The target was a DUF4254 domain-containing protein from Pseudonocardiaceae.

Target sequence: METLCDVVQAELAAAGLPVVPGGRPTGVAGAVVSVDLPDLRGVLVGWQEHALLLDAGQEAWADDPHQEGEECAAFSHLMNTIGEAMAEAIRKILTAAGLEIEGTDNDYAPHELLVTRRVSTSVWRARRDAQFTRRYDSMRAAWKARNAANCPNPDCETHHSSAEAGADL

Starting minibinder: MSEEDEEAIKLVKEAYEAIKKLVKSGKGDKKKLKEAAEDLFYSVKFLAFMTGNYEARRIFKKYLKKIDKLLKKLS

Folding the sequences together gives this model.
């Protein structure tokens, strides 16, 4: 059974956005997708910056501890801009994929998203689910047909009926 | 998450809970409690900036919201 967290990760990956584990930053910026613990309100989605960007920003703040210089202001603006842009893109993608999204009501994490529920299945997933179902039914029909052809009991009516499956083969 | 991040989270939680308890009791000096909450807010803001761990930063940002609510009660 696919969880809401799995659905969110799959939709972001399908859109070409990296999904990352959310520990220390790496050479891949991406979406961090996690269950909202302990509140259990849904699935949290945020954006983790590339390690080089975060490291450089932290170095600038170490050099200017009161954050009064133009460099720190520029890092704050860039990071906020990236977070805002990515949150807006993620909101649009997931809404189009049939997911309901809220903000988290935290001014100190303004770009974090909460996915609360799935209101519909996205079209690419619906198509793939249908293709999987057809392939499974085709295999089952072929197995039934082989059992009917190989049945040693001439009086067995369950394996010799021509009216059953195979209509879609 | 590093051992340092886990310890910092524990200390923030303990400090927050201590201030919250005194605010709820109504017995503390409001001015002193406001000063303590402001000091904690600044410390947690620094921790959120300087941690390299995404989960730790999320936790610190949750506490910034919680402390801000206490500060509004003390204003």
């Amino acid at each position: 059974m696919e969880t809401l967290c799995d659905v969110v990760q799959a939709e972001l990956a399908a859109a070409g956005l990296p999904v990352v584990p959310g520990g220390r930053p790496t050479g891949v910026a991406g979406a961090v997708v996690s269950v909202d613990l302990p509140d259990l309100r849904g699935v949290l989605v945020g954006w983790q910056e590339h390690a080089l960007l975060l490291d450089a920003g932290q170095e600038a703040w170490a050099d200017d501890p009161h954050q009064e210089g133009e460099e720190c202001a520029a890092f704050s603006h860039l990071m906020n801009t990236i977070g805002e842009a990515m949150a807006e893109a993620i909101r649009k993608i997931l809404t189009a994929a049939g997911l309901e999204i809220e903000g988290t009501d935290n001014d100190y994490a303004p770009h974090e998203l909460l996915v609360t529920r799935r209101v519909s299945t996205s079209v690419w997933r619906a198509r793939r689910d249908a293709q999987f179902t057809r392939r499974y039914d085709s295999m089952r029909a072929a197995w039934k047909a082989r059992n009917a052809a190989n049945c040693p009991n001439p009086d067995c009516e369950t394996h010799h009926s021509s009216a059953e499956a195979g209509a879609d083969l | 998450m590093s051992e340092e991040d886990e310890e910092a989270i524990k200390l923030v939680k303990e400090a927050y809970e201590a201030i919250k308890k005194l605010v709820k009791s109504g017995k503390g000096d409001k001015k002193k409690l406001k000063e303590a909450a402001e000091d904690l807010f600044y410390s947690v803001k620094f921790l959120a900036f300087m941690t390299g761990n995404y989960e730790a930063r999320r936790i610190f940002k949750k506490y910034l919201k919680k402390i801000d609510k206490l500060l509004k009660k003390l204003s």

Every structure and binding effect described here was predicted by computer, and none was measured.

We began by changing the binder's tyrosine 54 to glutamate, for a large predicted loss. Tyr54, on the third helix, had rested against the target's Gly22, Val32, Gly46 and Gln48, its backbone hydrogen bonded to those of Gly22 and Gly23. The variant could not be placed reliably, perhaps because a charged, flexible chain was a poor substitute for a broad ring.

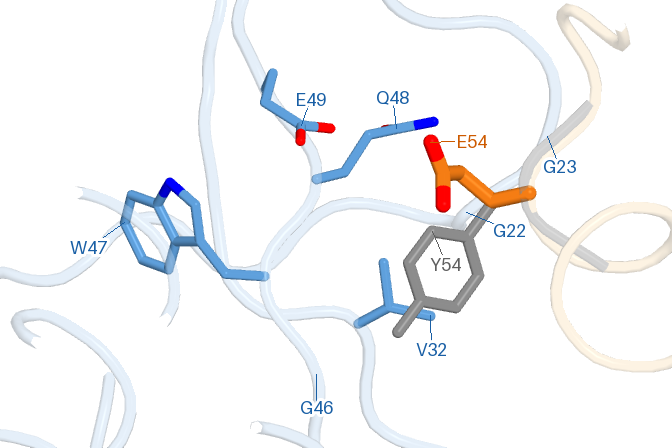
Tyrosine 54 to glutamate, overlaid on the earlier pose near target Gly22, Val32 and Gln48, with the old side chain gray, the new one orange and the target blue. In every panel, a dashed line is a polar contact in that particular model; the description keeps to bonds found in a majority of the models.

Next came tyrosine 54 to phenylalanine together with arginine 58 to lysine, and predicted affinity decreased sharply. Arg58, a turn along the helix, had hydrogen bonded to the target's Ser34 and lain against Leu44 and Glu112. Ring and positive charge both survived, yet no dependable pose emerged. The missing hydroxyl, the missing guanidinium group or both could have been responsible.

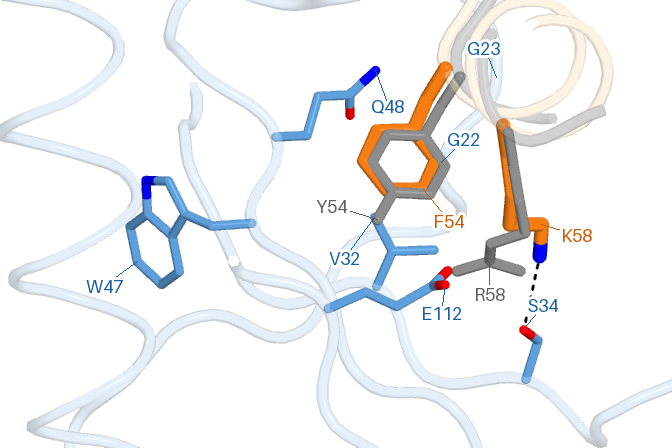
Tyrosine 54 to phenylalanine and arginine 58 to lysine, with target Val32, Ser34, Gln48 and Glu112.

Arginine 58 to leucine, on its own, was predicted to be harmful. Leucine still touched the target's Glu112 but gave up Ser34 and Leu44, and a new salt bridge from binder Lys65 to target Asp105 did not compensate. The site seemed to need arginine's reach and polar tip.

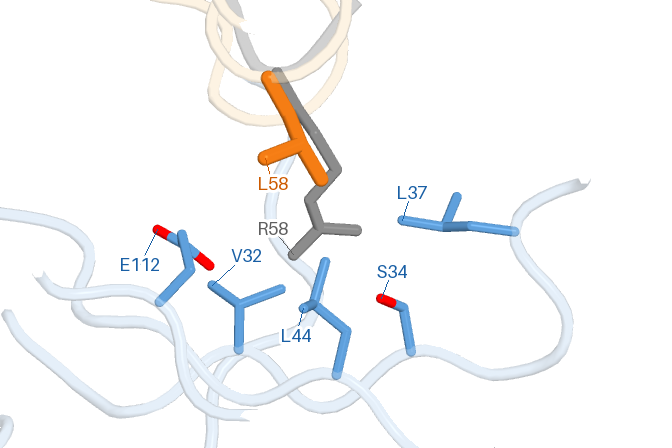
Arginine 58 to leucine, among target Ser34, Leu44 and Glu112.

Changing asparagine 53 to glutamine left predicted affinity about the same. In the loop before the third helix, Asn53 had leaned on the target's Gly23, while glutamine only grazed Gly22 through Arg24. That contact apparently mattered little, and the starting design remained the incumbent, our best so far.

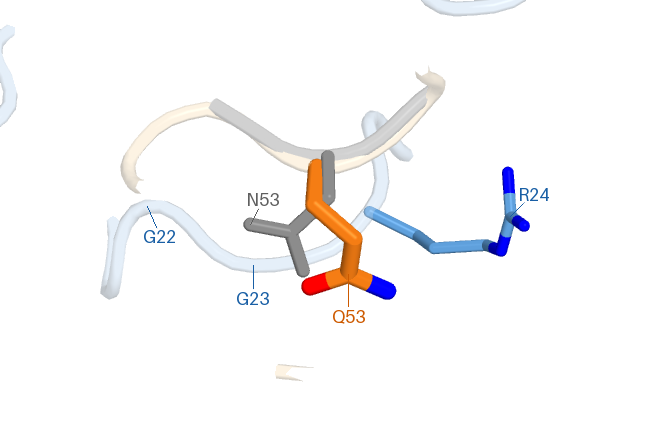
Asparagine 53 to glutamine, beside target Gly22, Gly23 and Arg24.

We then paired arginine 58 to histidine with leucine 64 to alanine, and saw a predicted loss. Histidine hydrogen bonded to the target's Glu112 but no longer met Ser34 or Leu44. Alanine, farther down the helix, kept leucine's contact with target Tyr108. The lost arginine contacts were a plausible cause, though the smaller residue at 64 may have contributed.

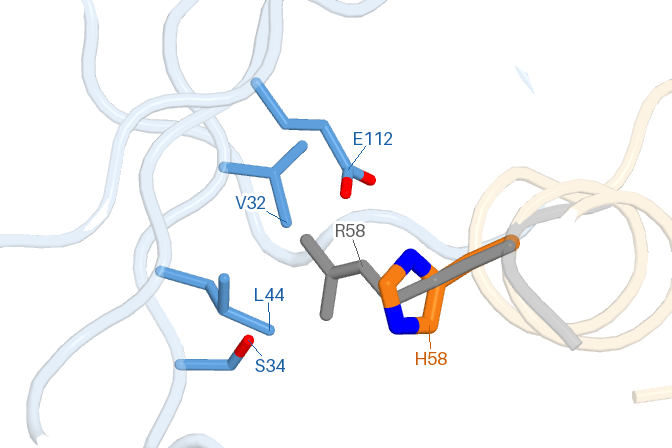
Arginine 58 to histidine, with target Ser34, Leu44 and Glu112.

With glycine 52 to serine and leucine 64 to phenylalanine, predicted affinity decreased. Serine, like the loop glycine before it, merely brushed the target around Arg24. Phenylalanine still met Tyr108, but the binder's Lys61 lost its contact with that ring. Crowding was one possibility, and reduced loop flexibility another.

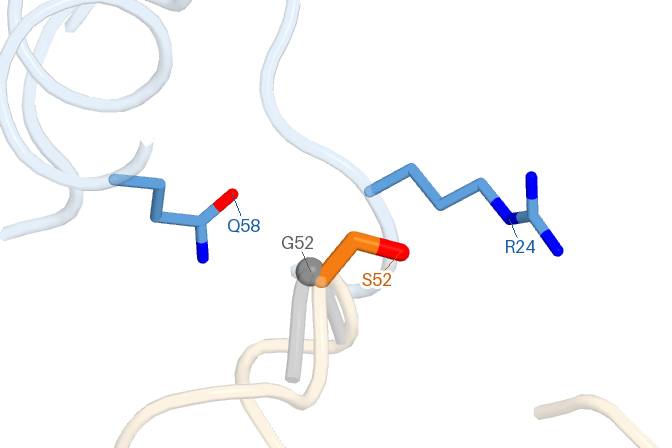
Glycine 52 to serine, near target Arg24 and Gln58.

Lysine 27 to glutamate, combined with lysine 65 to asparagine, gave a predicted gain. Loop position 27 had no lasting contact with the target in either form. Asn65 preserved lysine's hydrogen bond to the target's Asp105 backbone and its contact with Asn106, and also settled against Tyr108.

Elsewhere, binder Glu55 gained a hydrogen bond to target Ser34, and binder Lys62 reached Leu37 and Pro38, while hydrogen bonds to target Gln58 and Asn106 disappeared. A compact amide may have fitted this loop better, but neither mutation was tested alone. Both went forward in the new incumbent.

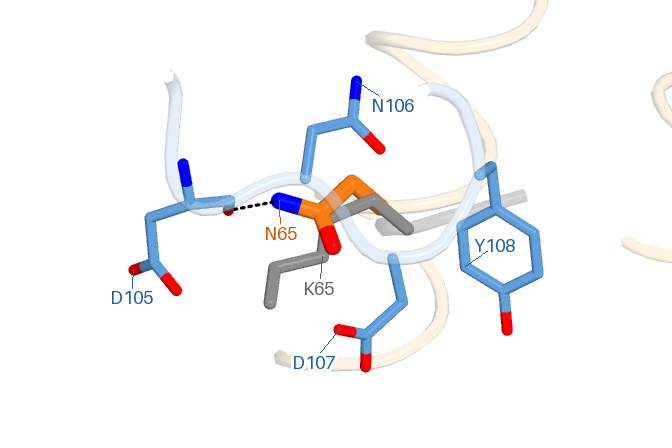
Lysine 65 to asparagine, against the target loop from Asp105 to Tyr108.

On that background, asparagine 65 to glutamate was predicted to be harmful. Glutamate retained the target's Asn106, but lost the Asp105 backbone bond and the Tyr108 contact. It had no side-chain hydrogen to donate, and its charge sat close to Asp107, which probably made it unwelcome. The binder's hydrogen bonds to target Gln58 returned without rescuing it.

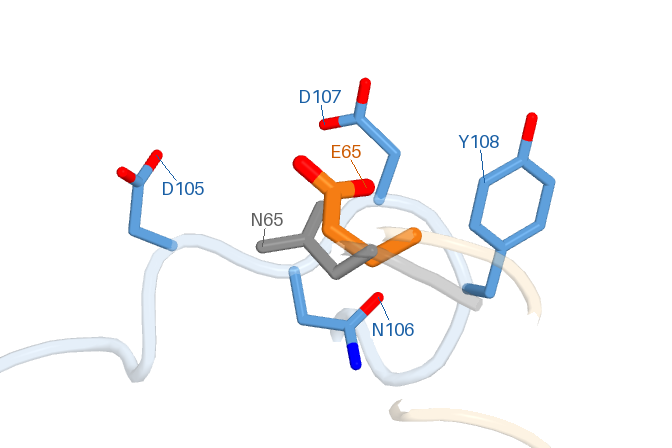
Asparagine 65 to glutamate, with target Asp105, Asn106, Asp107 and Tyr108.

For tyrosine 54 to proline, the predicted loss was large. The model could not settle on a complex. Proline lacks both the aromatic ring and a backbone amide hydrogen, so it may have undone the packing around the target's Val32 as well as the backbone pairing with Gly22 and Gly23.

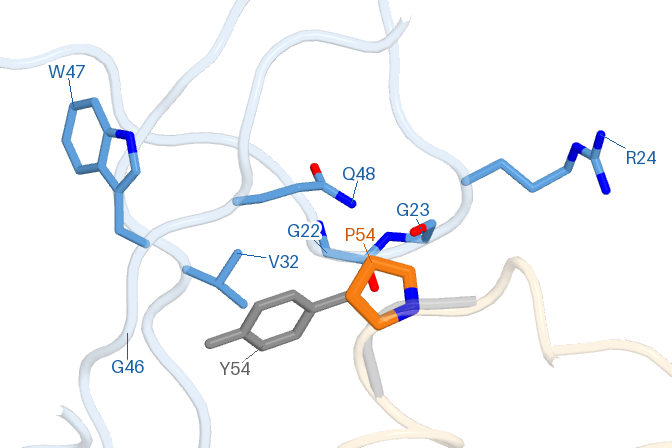
Tyrosine 54 to proline, overlaid on the earlier pose near target Gly22, Gly23 and Val32.

At the neighboring position, glutamate 55 to leucine increased predicted affinity. Leucine surrendered the hydrogen bond to the target's Ser34, kept the backbone bond to Gly22, and nestled against Gly22 and Val32. Binder Tyr54 exchanged its Gly46 contact for packing on Trp47 and a hydrogen bond to that residue's backbone, while Arg58 gained one to the Val32 backbone. Covering the valine with a nonpolar side chain appeared to seat the neighbors better too. This variant became the incumbent.

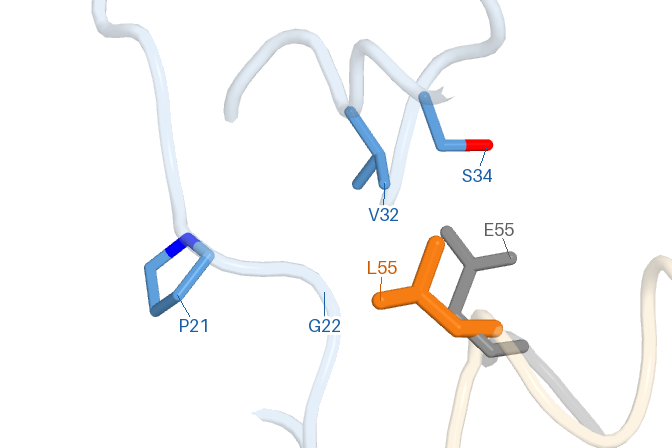
Glutamate 55 to leucine, with target Pro21, Gly22, Val32 and Ser34.

Glycine 52 to aspartate with lysine 61 to asparagine was predicted to be harmless, though no improvement. Aspartate formed a salt bridge with the target's Arg24, which glycine had scarcely touched. Asn61, on the third helix, stayed against Tyr108 and added a hydrogen bond to its backbone. The new bonds did not explain the flat result, and we kept the incumbent.

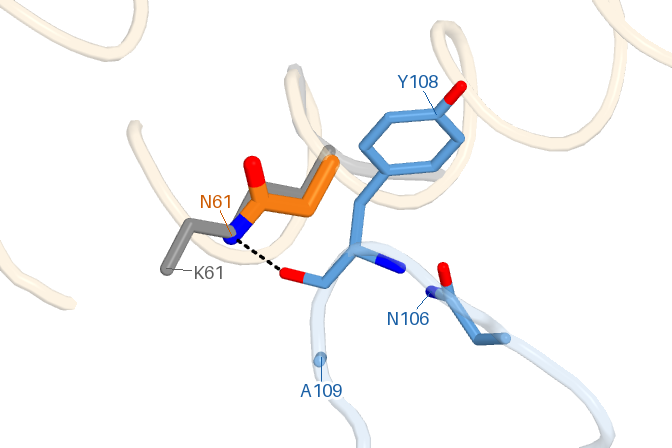
Lysine 61 to asparagine, beside target Asn106, Tyr108 and Ala109.

When we changed arginine 58 to tyrosine and tyrosine 63 to glutamine, predicted affinity decreased steeply. In the incumbent, Arg58 hydrogen bonded to the target's Ser34 and the backbones of Val32 and Leu44, and formed a salt bridge with Glu112. Tyrosine made none of those bonds, although it lay against Leu37, Leu44, Thr104, Ala109 and Glu112. Gln63 let go of target Pro38, and the binder shifted. Extra packing apparently could not cover the combined losses.

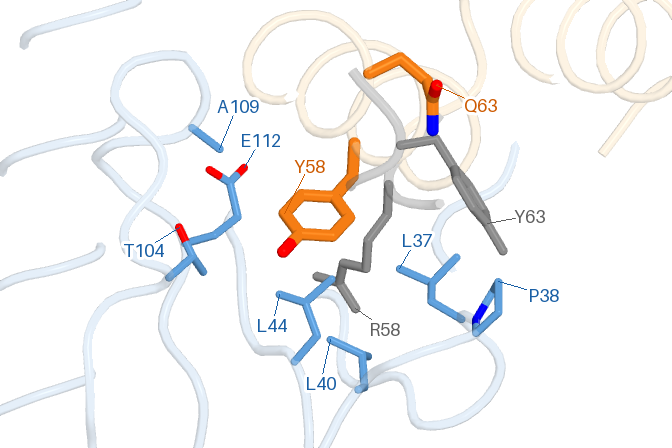
Arginine 58 to tyrosine and tyrosine 63 to glutamine, with target Leu37, Pro38, Leu44 and Glu112.

Tyrosine 54 to leucine plus arginine 58 to asparagine was predicted to be very harmful. With no trustworthy pose, we could only infer that the shorter side chains failed to replace tyrosine's hold on the target's Trp47, arginine's polar network, or both.

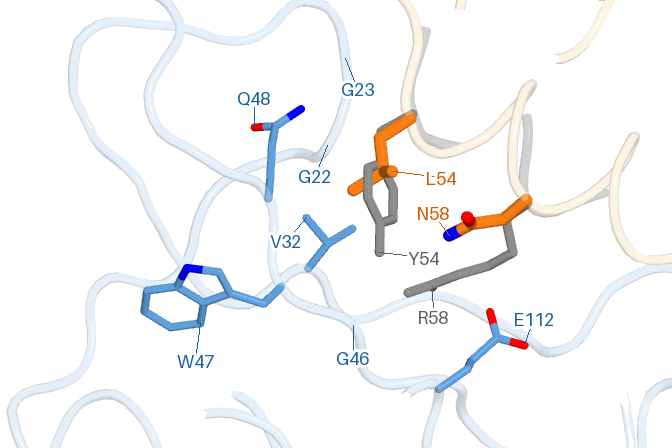
Tyrosine 54 to leucine and arginine 58 to asparagine, near target Val32, Trp47 and Glu112.

Leucine 55 to asparagine brought a predicted loss. Asparagine added hydrogen bonds to the backbones of the target's Pro21 and Gly22, but abandoned Val32. Binder Tyr54 lost its bond to Trp47, and Arg58 its bond to Leu44. As with glutamate, a polar residue seemed less suitable here than a hydrophobic one of similar size.

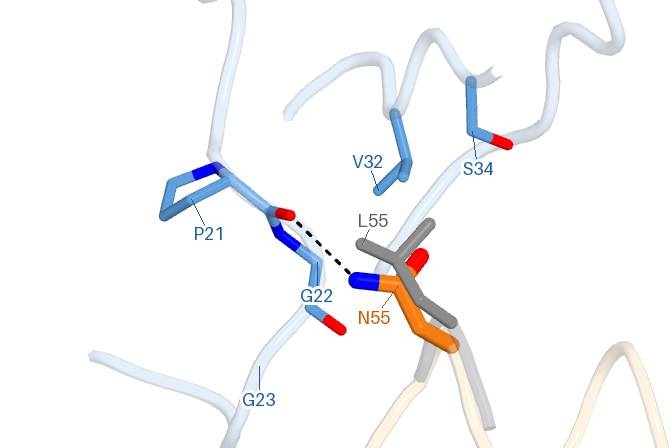
Leucine 55 to asparagine, with target Pro21, Gly22 and Val32.

Arginine 58 to valine, alongside aspartate 68 to asparagine, decreased predicted affinity. Valine only touched the target's Glu112, forfeiting the salt bridge and the hydrogen bonds, and binder Ile59 came away from target Leu37. Asn68, late in the third helix, rested on Tyr108 as aspartate had. That pointed toward position 58, although the pairing prevented a firm assignment.

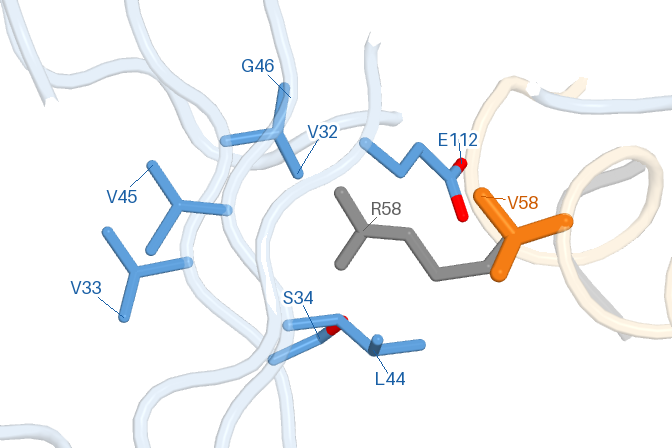
Arginine 58 to valine, among target Val32, Ser34, Leu44 and Glu112.

The best design overall carried lysine 27 to glutamate, lysine 65 to asparagine and glutamate 55 to leucine. Its predicted gain over the start was large, and its interface was modelled with confidence.

Final sequence: MSEEDEEAIKLVKEAYEAIKKLVKSGEGDKKKLKEAAEDLFYSVKFLAFMTGNYLARRIFKKYLNKIDKLLKKLS

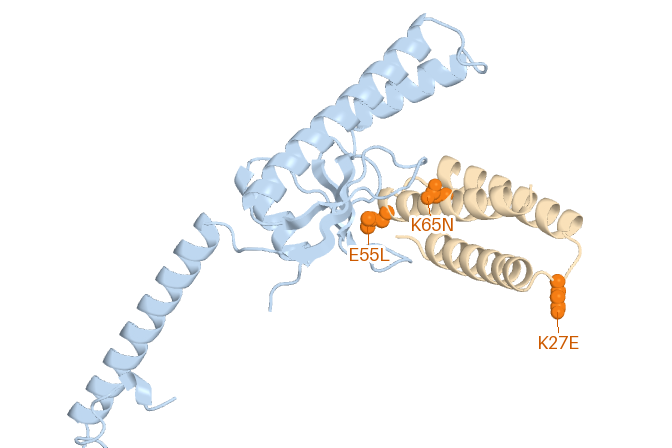
The final complex, with the target pale blue, the binder pale orange and the mutated side chains as orange spheres.

So what did this target want? The predictions favored an interface carried by the binder's third helix: tyrosine at 54, paired with the target's Gly22–Gly23 backbone and lying against Trp47; hydrophobic leucine at 55, covering Val32; and arginine at 58, linking Ser34, Glu112 and the strand backbones. At 65 they preferred asparagine, a neutral hydrogen bond donor, to glutamate.

Around these, binder Phe41, Lys61, Leu64 and Asp68 surrounded the target's Tyr108, and Ile59 and Tyr63 met Leu37 and Pro38. Binder lysines 62, 66 and 69 complemented the target's Asp36, Asp39 and Asp105, though their contributions went untested. Positions 52, 53 and 61 tolerated some polar substitutions without predicted benefit. The predictions argued against replacing Tyr54 or Arg58, putting a polar residue at 55, or bringing a negative charge at 65 up to the target's Asp107.